Designing a helical minibinder for a Sphingomonas DUF2384 protein

The site posed a problem of mixed chemistry: aliphatic and aromatic side chains lay among arginines, lysine and glutamates on a largely helical surface. A binder had to cover the greasy parts while leaving the charges either paired or in water. The target was the DUF2384 domain-containing protein from Sphingomonas sp. ID1715, and the binder had 76 residues and met it with two helices.

Target sequence: MPSQETPPGGQIDELAEPALRTFFRIAEAWSLNDPEQMRVLGISSLALLRAWRGEGLSSFDEEALERISLVIGIFKAINTLLPDAARANAWMRSPNKAPLLQGETAVAFIVDGDLARLQALRAYLDAEVGHD

Starting binder: MRLLELLLALFKELMDFIYFFISSGGGNEDQKKMQKNIFEFAEKVFKAIYVQLEKEEERRKKKKKKKKKKKKKKKN

Folding the sequences together gives this model.
Amino acid sequence: MPSQETPPGGQIDELAEPALRTFFRIAEAWSLNDPEQMRVLGISSLALLRAWRGEGLSSFDEEALERISLVIGIFKAINTLLPDAARANAWMRSPNKAPLLQGETAVAFIVDGDLARLQALRAYLDAEVGHD
Amino acid sequence: MRLLELLLALFKELMDFIYFFISSGGGNEDQKKMQKNIFEFAEKVFKAIYVQLEKEEERRKKKKKKKKKKKKKKKN
Repeated sequence: MPSQETPPGGQIDELAEPALRTFFRIAEAWSLNDPEQMRVLGISSLALLRAWRGEGLSSFDEEALERISLVIGIFKAINTLLPDAARANAWMRSPNKAPLLQGETAVAFIVDGDLARLQALRAYLDAEVGHD
Repeated sequence: MRLLELLLALFKELMDFIYFFISSGGGNEDQKKMQKNIFEFAEKVFKAIYVQLEKEEERRKKKKKKKKKKKKKKKN
């Protein structure tokens, strides 16, 4: 019997903890500071960011999950292209002449906060992986 | 993006990442911790997909029942 303990639409809530745990490990690998993490996650409250590191997962939603999915894809793609973890992580902060980045670093590109930039970087790196 | 589409894309991403770890031979402790996180995340995403598919099937069955009741009332 469904009851008040299984509210409708709670599937995203059940994914929040594993999604955020994975994101924070990637953020550590890329040495993202708190403002950068907020921008990538699409949130504007430091208090919310700190809650998401702990047990306060309120306001986690489909967009946050989508952003984390893109971050995971970016991380996997760059570590596929650059099997040395230190080089893959350093790539994220190296100025890049690729047409998409036009001299920016990948970190600077995605901390803009626009979901479209996460999508664009992911697509770019997927194409690079496919050329293999 | 519909939730099911997001979950399917995410599941594919996580499974590709698991394959990457297996193929690379995984090395240090940080990589092993990330692999464990990805496995656990993938399991939860798989369960969420299953739940979402059951919800979509139930909604389709309810729509079919409503259409059949409408056709019966028009016929009578």

All structures and outcomes here were computed, with a prediction rather than an experiment deciding each comparison. A script chose the swaps, always in the binder, and each variant was built on and compared with the best design so far, called the baseline.

1. Arg2Asp and Phe41Arg came together. Arg2, on the first helix, only grazed the target's Glu62, whereas Phe41, on the second, lay against its Pro18, Ala19, Leu65 and Ile72. The variant was predicted to be a far weaker binder and was dropped. It could not be placed reliably on the target. Burying a charged guanidinium in that nonpolar patch was the likelier problem, although neither swap was tested alone.

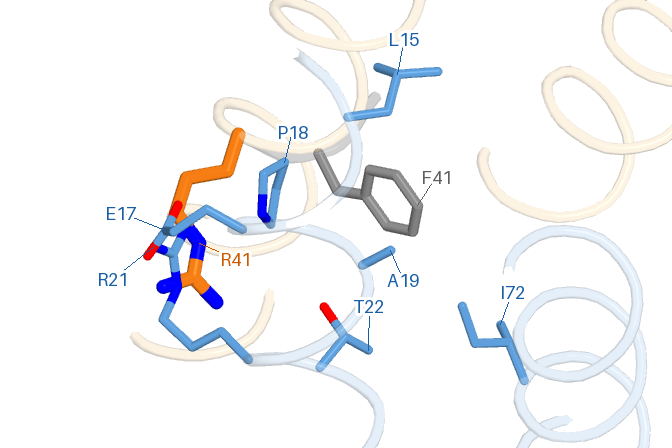
Phe41Arg overlaid on the baseline pose near the target's Pro18, Ala19 and Ile72, with the old side chain gray, the new one orange and target residues blue. Here and below, any dashes link polar atoms that lie close in one sampled model; the text goes by what most predictions agree on, which may be fewer bonds.

2. Leu6Val shortened a first-helix side chain that touched the target's Glu62, Leu65 and Glu66, and Phe41Tyr added a hydroxyl to the ring in the nonpolar patch. The calculation strongly disfavored the pair, and no dependable complex emerged. The hydroxyl may have lacked room or a hydrogen-bond partner, while valine has less reach than leucine and suits a helix less well.

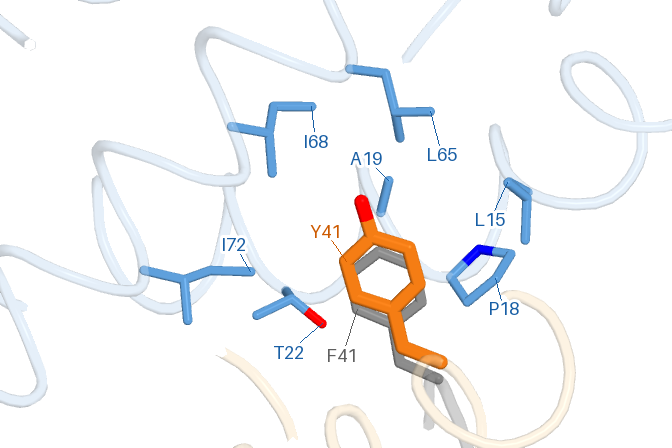
Phe41Tyr among the target's Pro18, Ala19, Leu65 and Ile72.

3. Phe41Tyr was combined with Leu14Ile and Phe17Tyr. On the first helix, Leu14 brushed the target's Ile72, and Phe17 rested on Ile72, Phe75 and Lys76. This variant underperformed badly in silico, with its binding geometry left uncertain. Tyr41 was common to this variant and the previous one, which cast suspicion on the hydroxyl without isolating it.

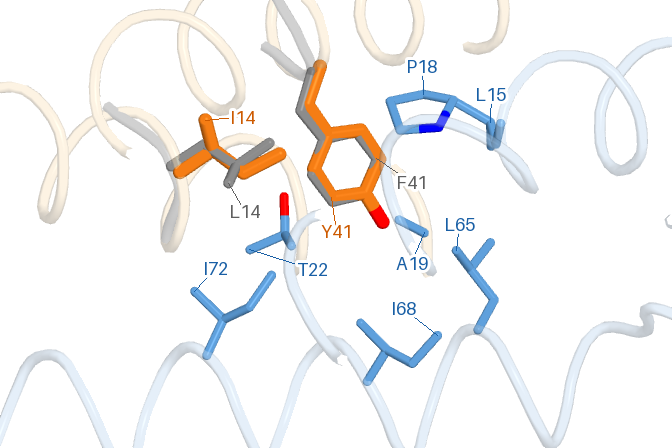
Phe41Tyr and Leu14Ile, with the target's Ala19, Leu65, Ile68 and Ile72.

4. Met34Leu altered a second-helix residue lying against the target's Arg25, Ile26 and Phe75. The swap was predicted to improve binding, and the variant became the baseline. Leu34 kept Arg25 and Phe75 but lost Ile26 in this model, while the binder's Asn37 packed less against Arg21 and retained its hydrogen bond. The contacts did not explain the gain; perhaps leucine, being less flexible than methionine, paid less entropy to settle there.

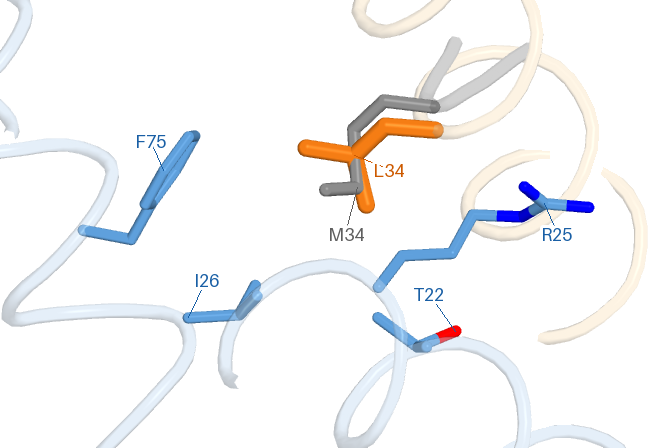
Met34Leu beside the target's Arg25, Ile26 and Phe75.

5. Lys55Ala trimmed a residue far along the second helix that made only glancing contact with the target's Gln11. Predicted binding was essentially unchanged, so the baseline stayed. Ala55 had no persistent partner, and the binder's Glu13 lost its hydrogen bond to the backbone of the target's Gly73. The lysine apparently contributed little.

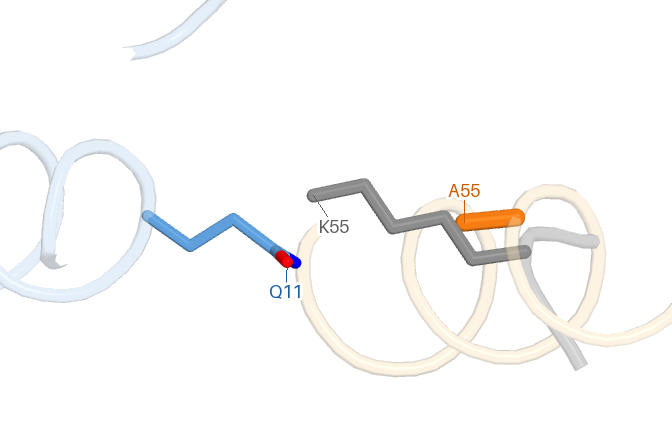
Lys55Ala near the target's Gln11.

6. Leu6Asp put a carboxylate where leucine had contacted the target's Glu62, Leu65 and Glu66. It was predicted to destabilize the complex severely and was discarded. Asp6 sat close to the like charge of Glu62, and the binder's Leu3 and Phe20 lost touch with Glu62 and Lys76, respectively. Repulsion and the loss of nonpolar cover over Leu65 probably both contributed.

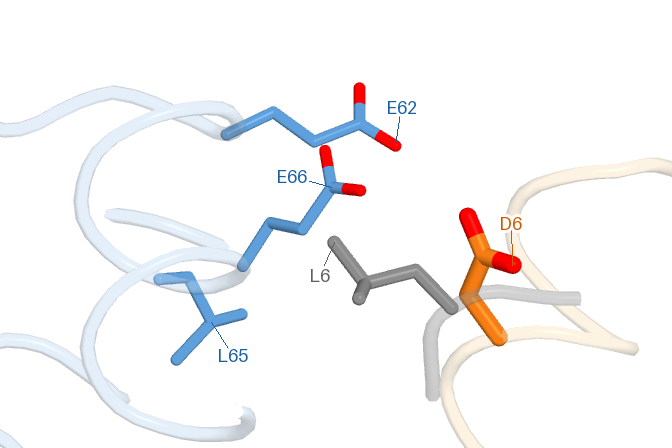
Leu6Asp facing the target's Glu62, Leu65 and Glu66.

7. Glu13Trp and Asn37Trp replaced a polar residue on each helix. Glu13 had formed a salt bridge with the target's Arg122 and contacted Gly73, including a hydrogen bond to its backbone; Asn37 had hydrogen-bonded to Arg21. The result was expected to be a much weaker binder, and the model found no convincing arrangement for it. The indoles could not accept hydrogen bonds from the arginines as the old side chains could, and either may have been too bulky.

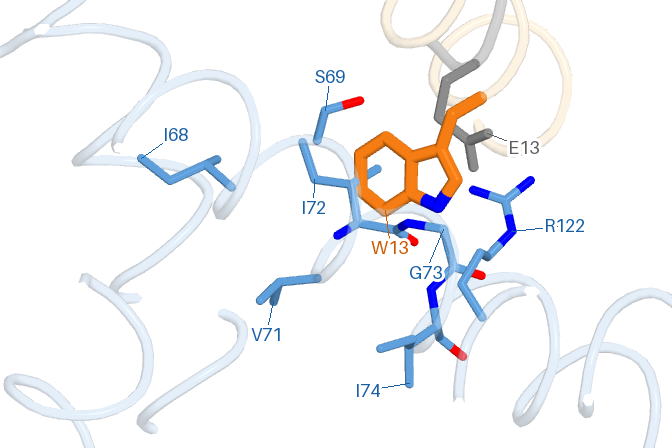
Glu13Trp overlaid on the baseline pose near the target's Ser69, Gly73 and Arg122.

8. Phe17Leu removed the ring that lay on the target's Ile72, Phe75 and Lys76. The calculation had no real preference, and the swap was not kept. Leu17 held Phe75 and Lys76 but no longer reached Ile72. Elsewhere the binder's Glu13 lost its Gly73 hydrogen bond and approached the target's acidic Asp126, while Leu3 and Phe20 slipped off Glu62 and Lys76. An aliphatic side chain seemed sufficient at position 17.

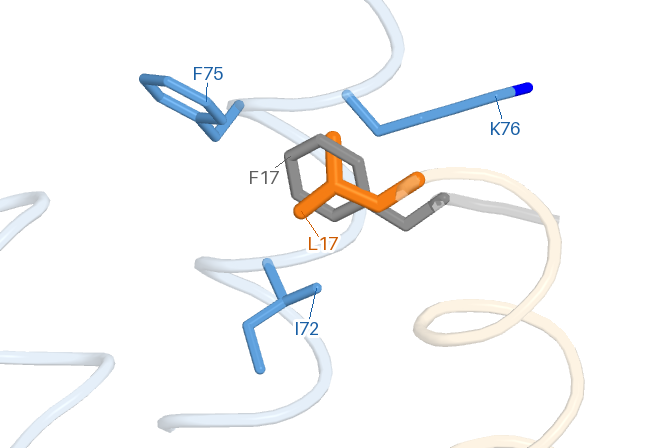
Phe17Leu against the target's Ile72, Phe75 and Lys76.

9. Leu3Ala, Asp16Glu and Phe41Lys were made together. Leu3 had touched the target's Ile12 and Glu62, Asp16 had leaned on Lys76, and Phe41 had covered the patch around Ala19. The combination was predicted to impair binding heavily, and it yielded no trustworthy pose. A charge at position 41 was again a plausible cause, though alanine also removed most of the nonpolar surface at position 3.

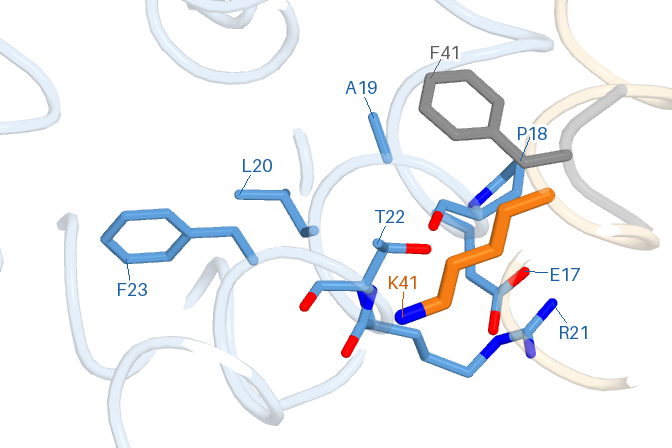
Phe41Lys overlaid on the baseline pose near the target's Pro18, Ala19 and Thr22.

10. Leu3Phe enlarged the residue touching the target's Ile12 and Glu62, and Asn37Asp charged the one hydrogen-bonded to Arg21. This variant outperformed the baseline in silico and replaced it. Phe3 added Gln11 to the old partners, and Asp37 formed salt bridges with Arg21 and Arg25, although the binder's Val45 loosened from the target's Leu15. Broader packing and a carboxylate between arginines both made chemical sense, but their shares of the gain could not be separated.

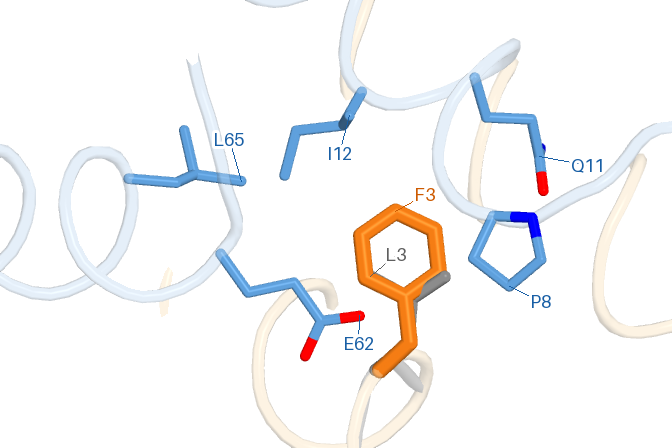
Leu3Phe with the target's Pro8, Gln11, Ile12 and Glu62.

11. Leu7Phe, Val45Trp and Ala48Tyr introduced aromatic rings around the target's Leu15. Leu7 had lightly touched Leu15 and Leu65, Val45 had skimmed Leu15, and Ala48 had sat against it while making a backbone hydrogen bond with Gln11. The set was strongly disfavored by the calculation, which gave it no well-defined position on the target. So much added bulk probably crowded the interface or the binder's own helices.

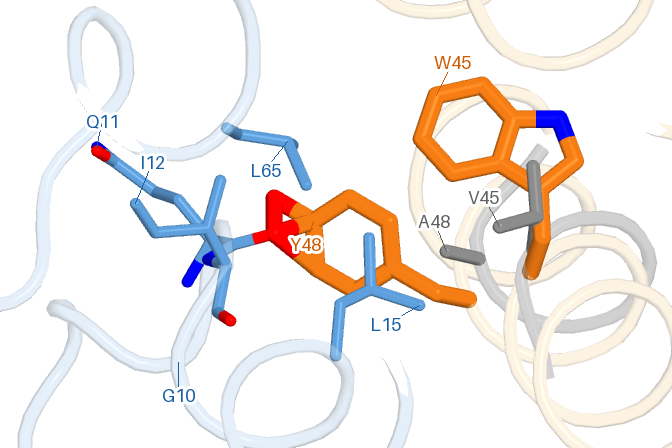
Ala48Tyr and Val45Trp near the target's Gln11, Ile12 and Leu15.

12. Asp16Glu, now alone, lengthened the acid resting on the target's Lys76. It was expected to bind about as well as the baseline and was not adopted. Glu16 formed a salt bridge with Lys76, as did the binder's Glu13. These ion pairs may have been too exposed to repay the cost of shedding water. The result also made this swap an unlikely culprit in variant 9.

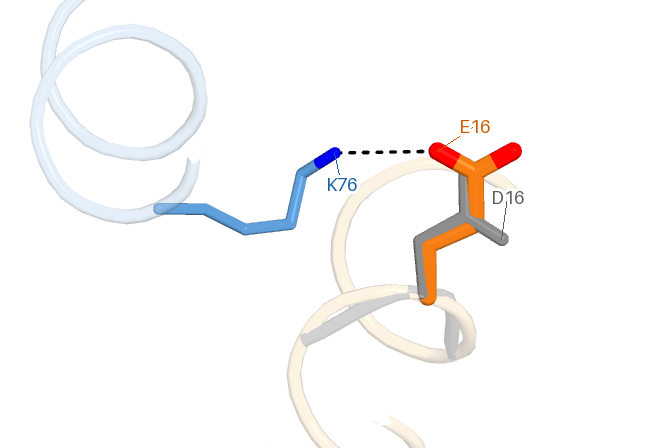
Asp16Glu beside the target's Lys76.

13. Phe20Ser, Leu34Trp and Asp37Gln came as a set. Phe20 had covered the target's Lys76, Asn79 and Thr80; Leu34 had touched Arg25, Phe75 and, in this baseline, Ile26; Asp37 had paired with Arg21 and Arg25. The variant was predicted to be a weaker binder and was set aside. Ser20 hardly reached Lys76 and Thr80, Trp34 kept leucine's partners, and Gln37 hydrogen-bonded to Thr22, Arg25 and the Arg21 backbone. The binder's Lys33 lost Arg25, and its Ile38 lost Thr22 and Ile72. The new hydrogen bonds apparently did not make up for the lost packing and salt bridges.

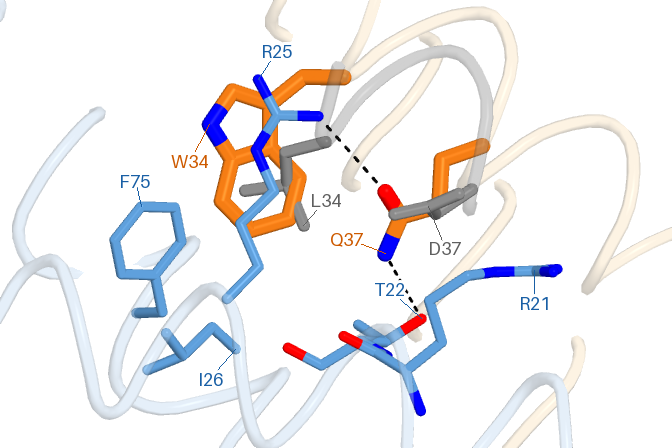
Leu34Trp and Asp37Gln, with the target's Arg21, Thr22, Arg25 and Phe75.

14. Glu40Leu removed a second-helix carboxylate that had formed a salt bridge with the target's Arg21. The predicted stability of the complex hardly moved, and Glu40 stayed. Leu40 made only marginal contact with the arginine. The bridge seemed dispensable, perhaps because the binder's Asp37 already supplied a countercharge.

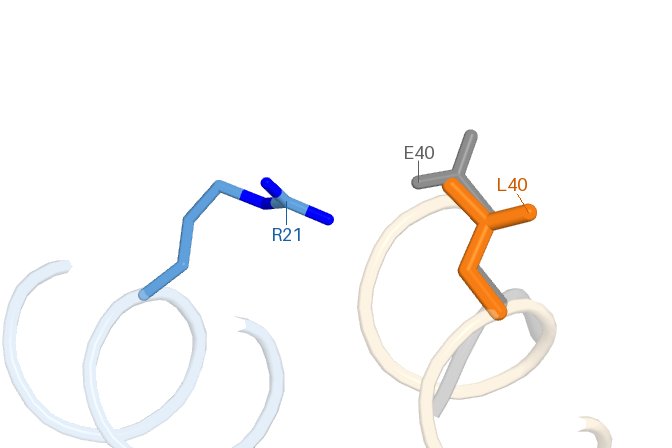
Glu40Leu next to the target's Arg21.

15. Leu34Lys, Ile38Ala and Glu40Thr all fell on the second helix. Leu34 had contacted the target's Arg25, Ile26 and Phe75, Ile38 had lain against Thr22 and Ile72, and Glu40 had paired with Arg21. Binding was predicted to suffer greatly, and the complex could not be modelled with confidence. Since Glu40 had seemed dispensable, the likelier causes were a positive charge beside Arg25 and the packing lost at position 38.

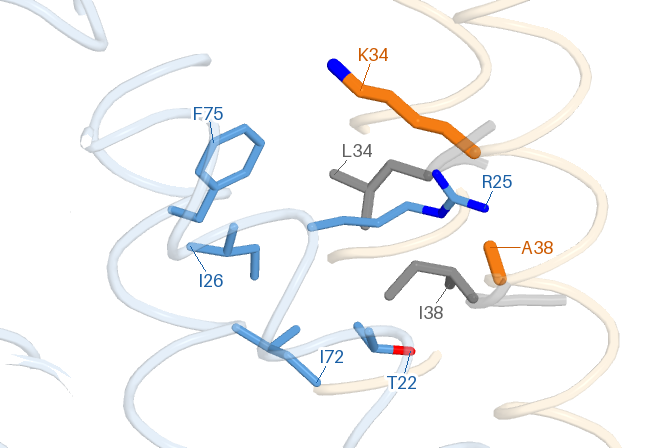
Leu34Lys and Ile38Ala overlaid on the baseline pose, with the target's Thr22, Arg25, Ile72 and Phe75.

16. Leu10Ile changed the branching of a first-helix residue touching the target's Leu65 and Ser69, and Val51Ser made a second-helix contact with Gln11 polar. In silico the variant was level with the baseline, which was retained. Ile10 kept only Leu65, Ser51 hydrogen-bonded to Gln11, and the binder's Leu6 lost Leu65. Either both swaps were tolerated or a gain offset a loss.

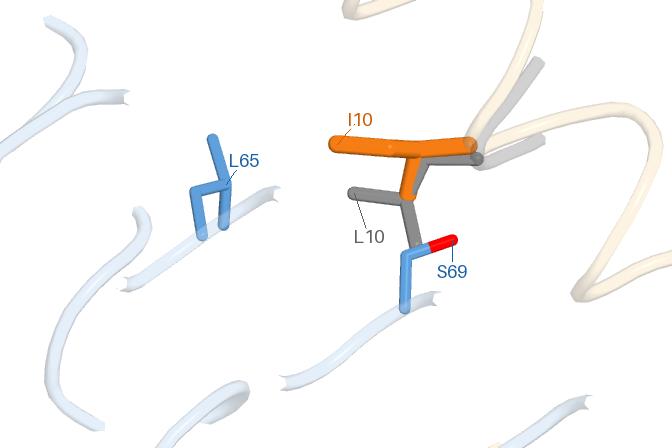
Leu10Ile against the target's Leu65 and Ser69.

17. Phe3Ala, Leu10Asp and Lys33Trp were combined. Phe3 had spanned the target's Gln11, Ile12 and Glu62, Leu10 had covered Leu65 and Ser69, and Lys33 had lain along Arg25 despite their like charges. The swaps were predicted to destabilize the complex greatly, leaving no credible binding mode. Removing the ring and placing an acid against Leu65 probably undermined the first helix's contacts, and the tryptophan's effect could not be judged.

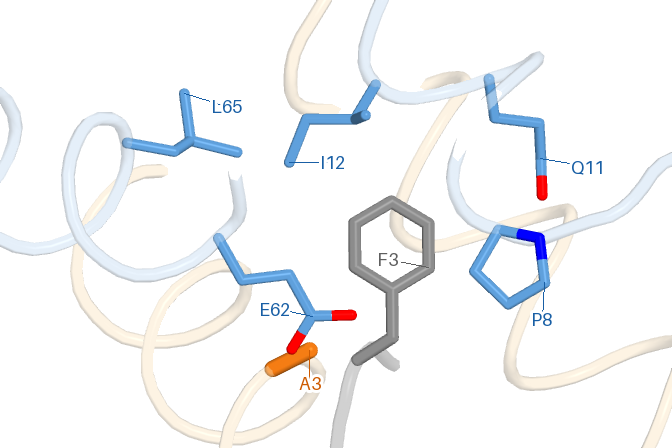
Phe3Ala with the target's Pro8, Gln11, Ile12 and Glu62.

18. Glu13Asn was joined by Phe17Leu and Lys55Ala. Glu13 had touched the target's Gly73 and paired with Arg122, Phe17 had rested on Ile72, Phe75 and Lys76, and Lys55 had grazed Gln11. The variant was expected to be a stronger binder, and all three swaps were kept. Asn13 hydrogen-bonded to Arg122 and to Ser69, including its backbone; Leu17 held Phe75 and Lys76, and Ala55 had no lasting contact. The binder's Phe20, Ile38 and Phe41 lost Lys76, Ile72 and Leu65, respectively. The other swaps had each been neutral on an earlier baseline, which pointed to asparagine, an amide able to both donate and accept hydrogen bonds, although it was never tested alone.

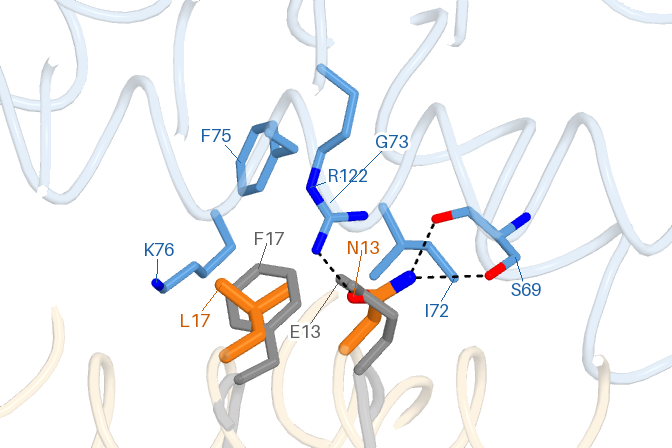
Glu13Asn and Phe17Leu, with the target's Ser69, Phe75, Lys76 and Arg122.

Variant 18 was the best design overall, carrying Leu3Phe, Glu13Asn, Phe17Leu, Met34Leu, Asn37Asp and Lys55Ala. Its interface was modelled with confidence, and it was predicted to bind far better than the starting design.

Final binder: MRFLELLLALFKNLMDLIYFFISSGGGNEDQKKLQKDIFEFAEKVFKAIYVQLEAEEERRKKKKKKKKKKKKKKKN

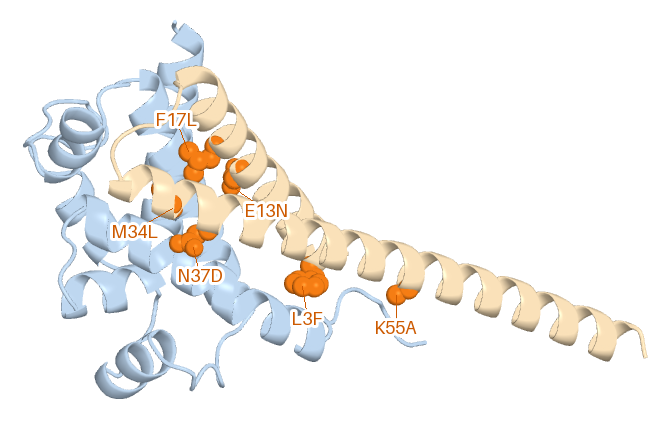
The whole final complex, with the target pale blue, the binder pale orange and the side chains that differ from the start as orange spheres.

The predictions favored a nonpolar core shared between the binder's helices. Phe41 covered the target's Pro18, Ala19, Thr22 and Ile72, and every variant that changed it fared far worse, though always with other swaps present. Position 6 suited leucine and position 10 leucine or isoleucine, over the target's Leu65. Around the target's Phe75, leucine was preferred to methionine at position 34 and matched phenylalanine at position 17. The best design also had phenylalanines at position 3, by the target's Ile12, and at position 20, over its Asn79 and Thr80.

At the polar margins, the favored designs had short side chains matched to their partners: the binder's Asp37 between the target's Arg21 and Arg25, and its Asn13 at Ser69 and Arg122. Salt bridges from positions 16 and 40 mattered little, as did the lysine at 55. The clearest thing to avoid was an acid at position 6, beside the target's Glu62. Combined swaps also argued against a charge or hydroxyl at 41, a charge at 10 or 34, tryptophans at 13 and 37, clustered aromatics around the target's Leu15, and small residues at 3, 20 or 38.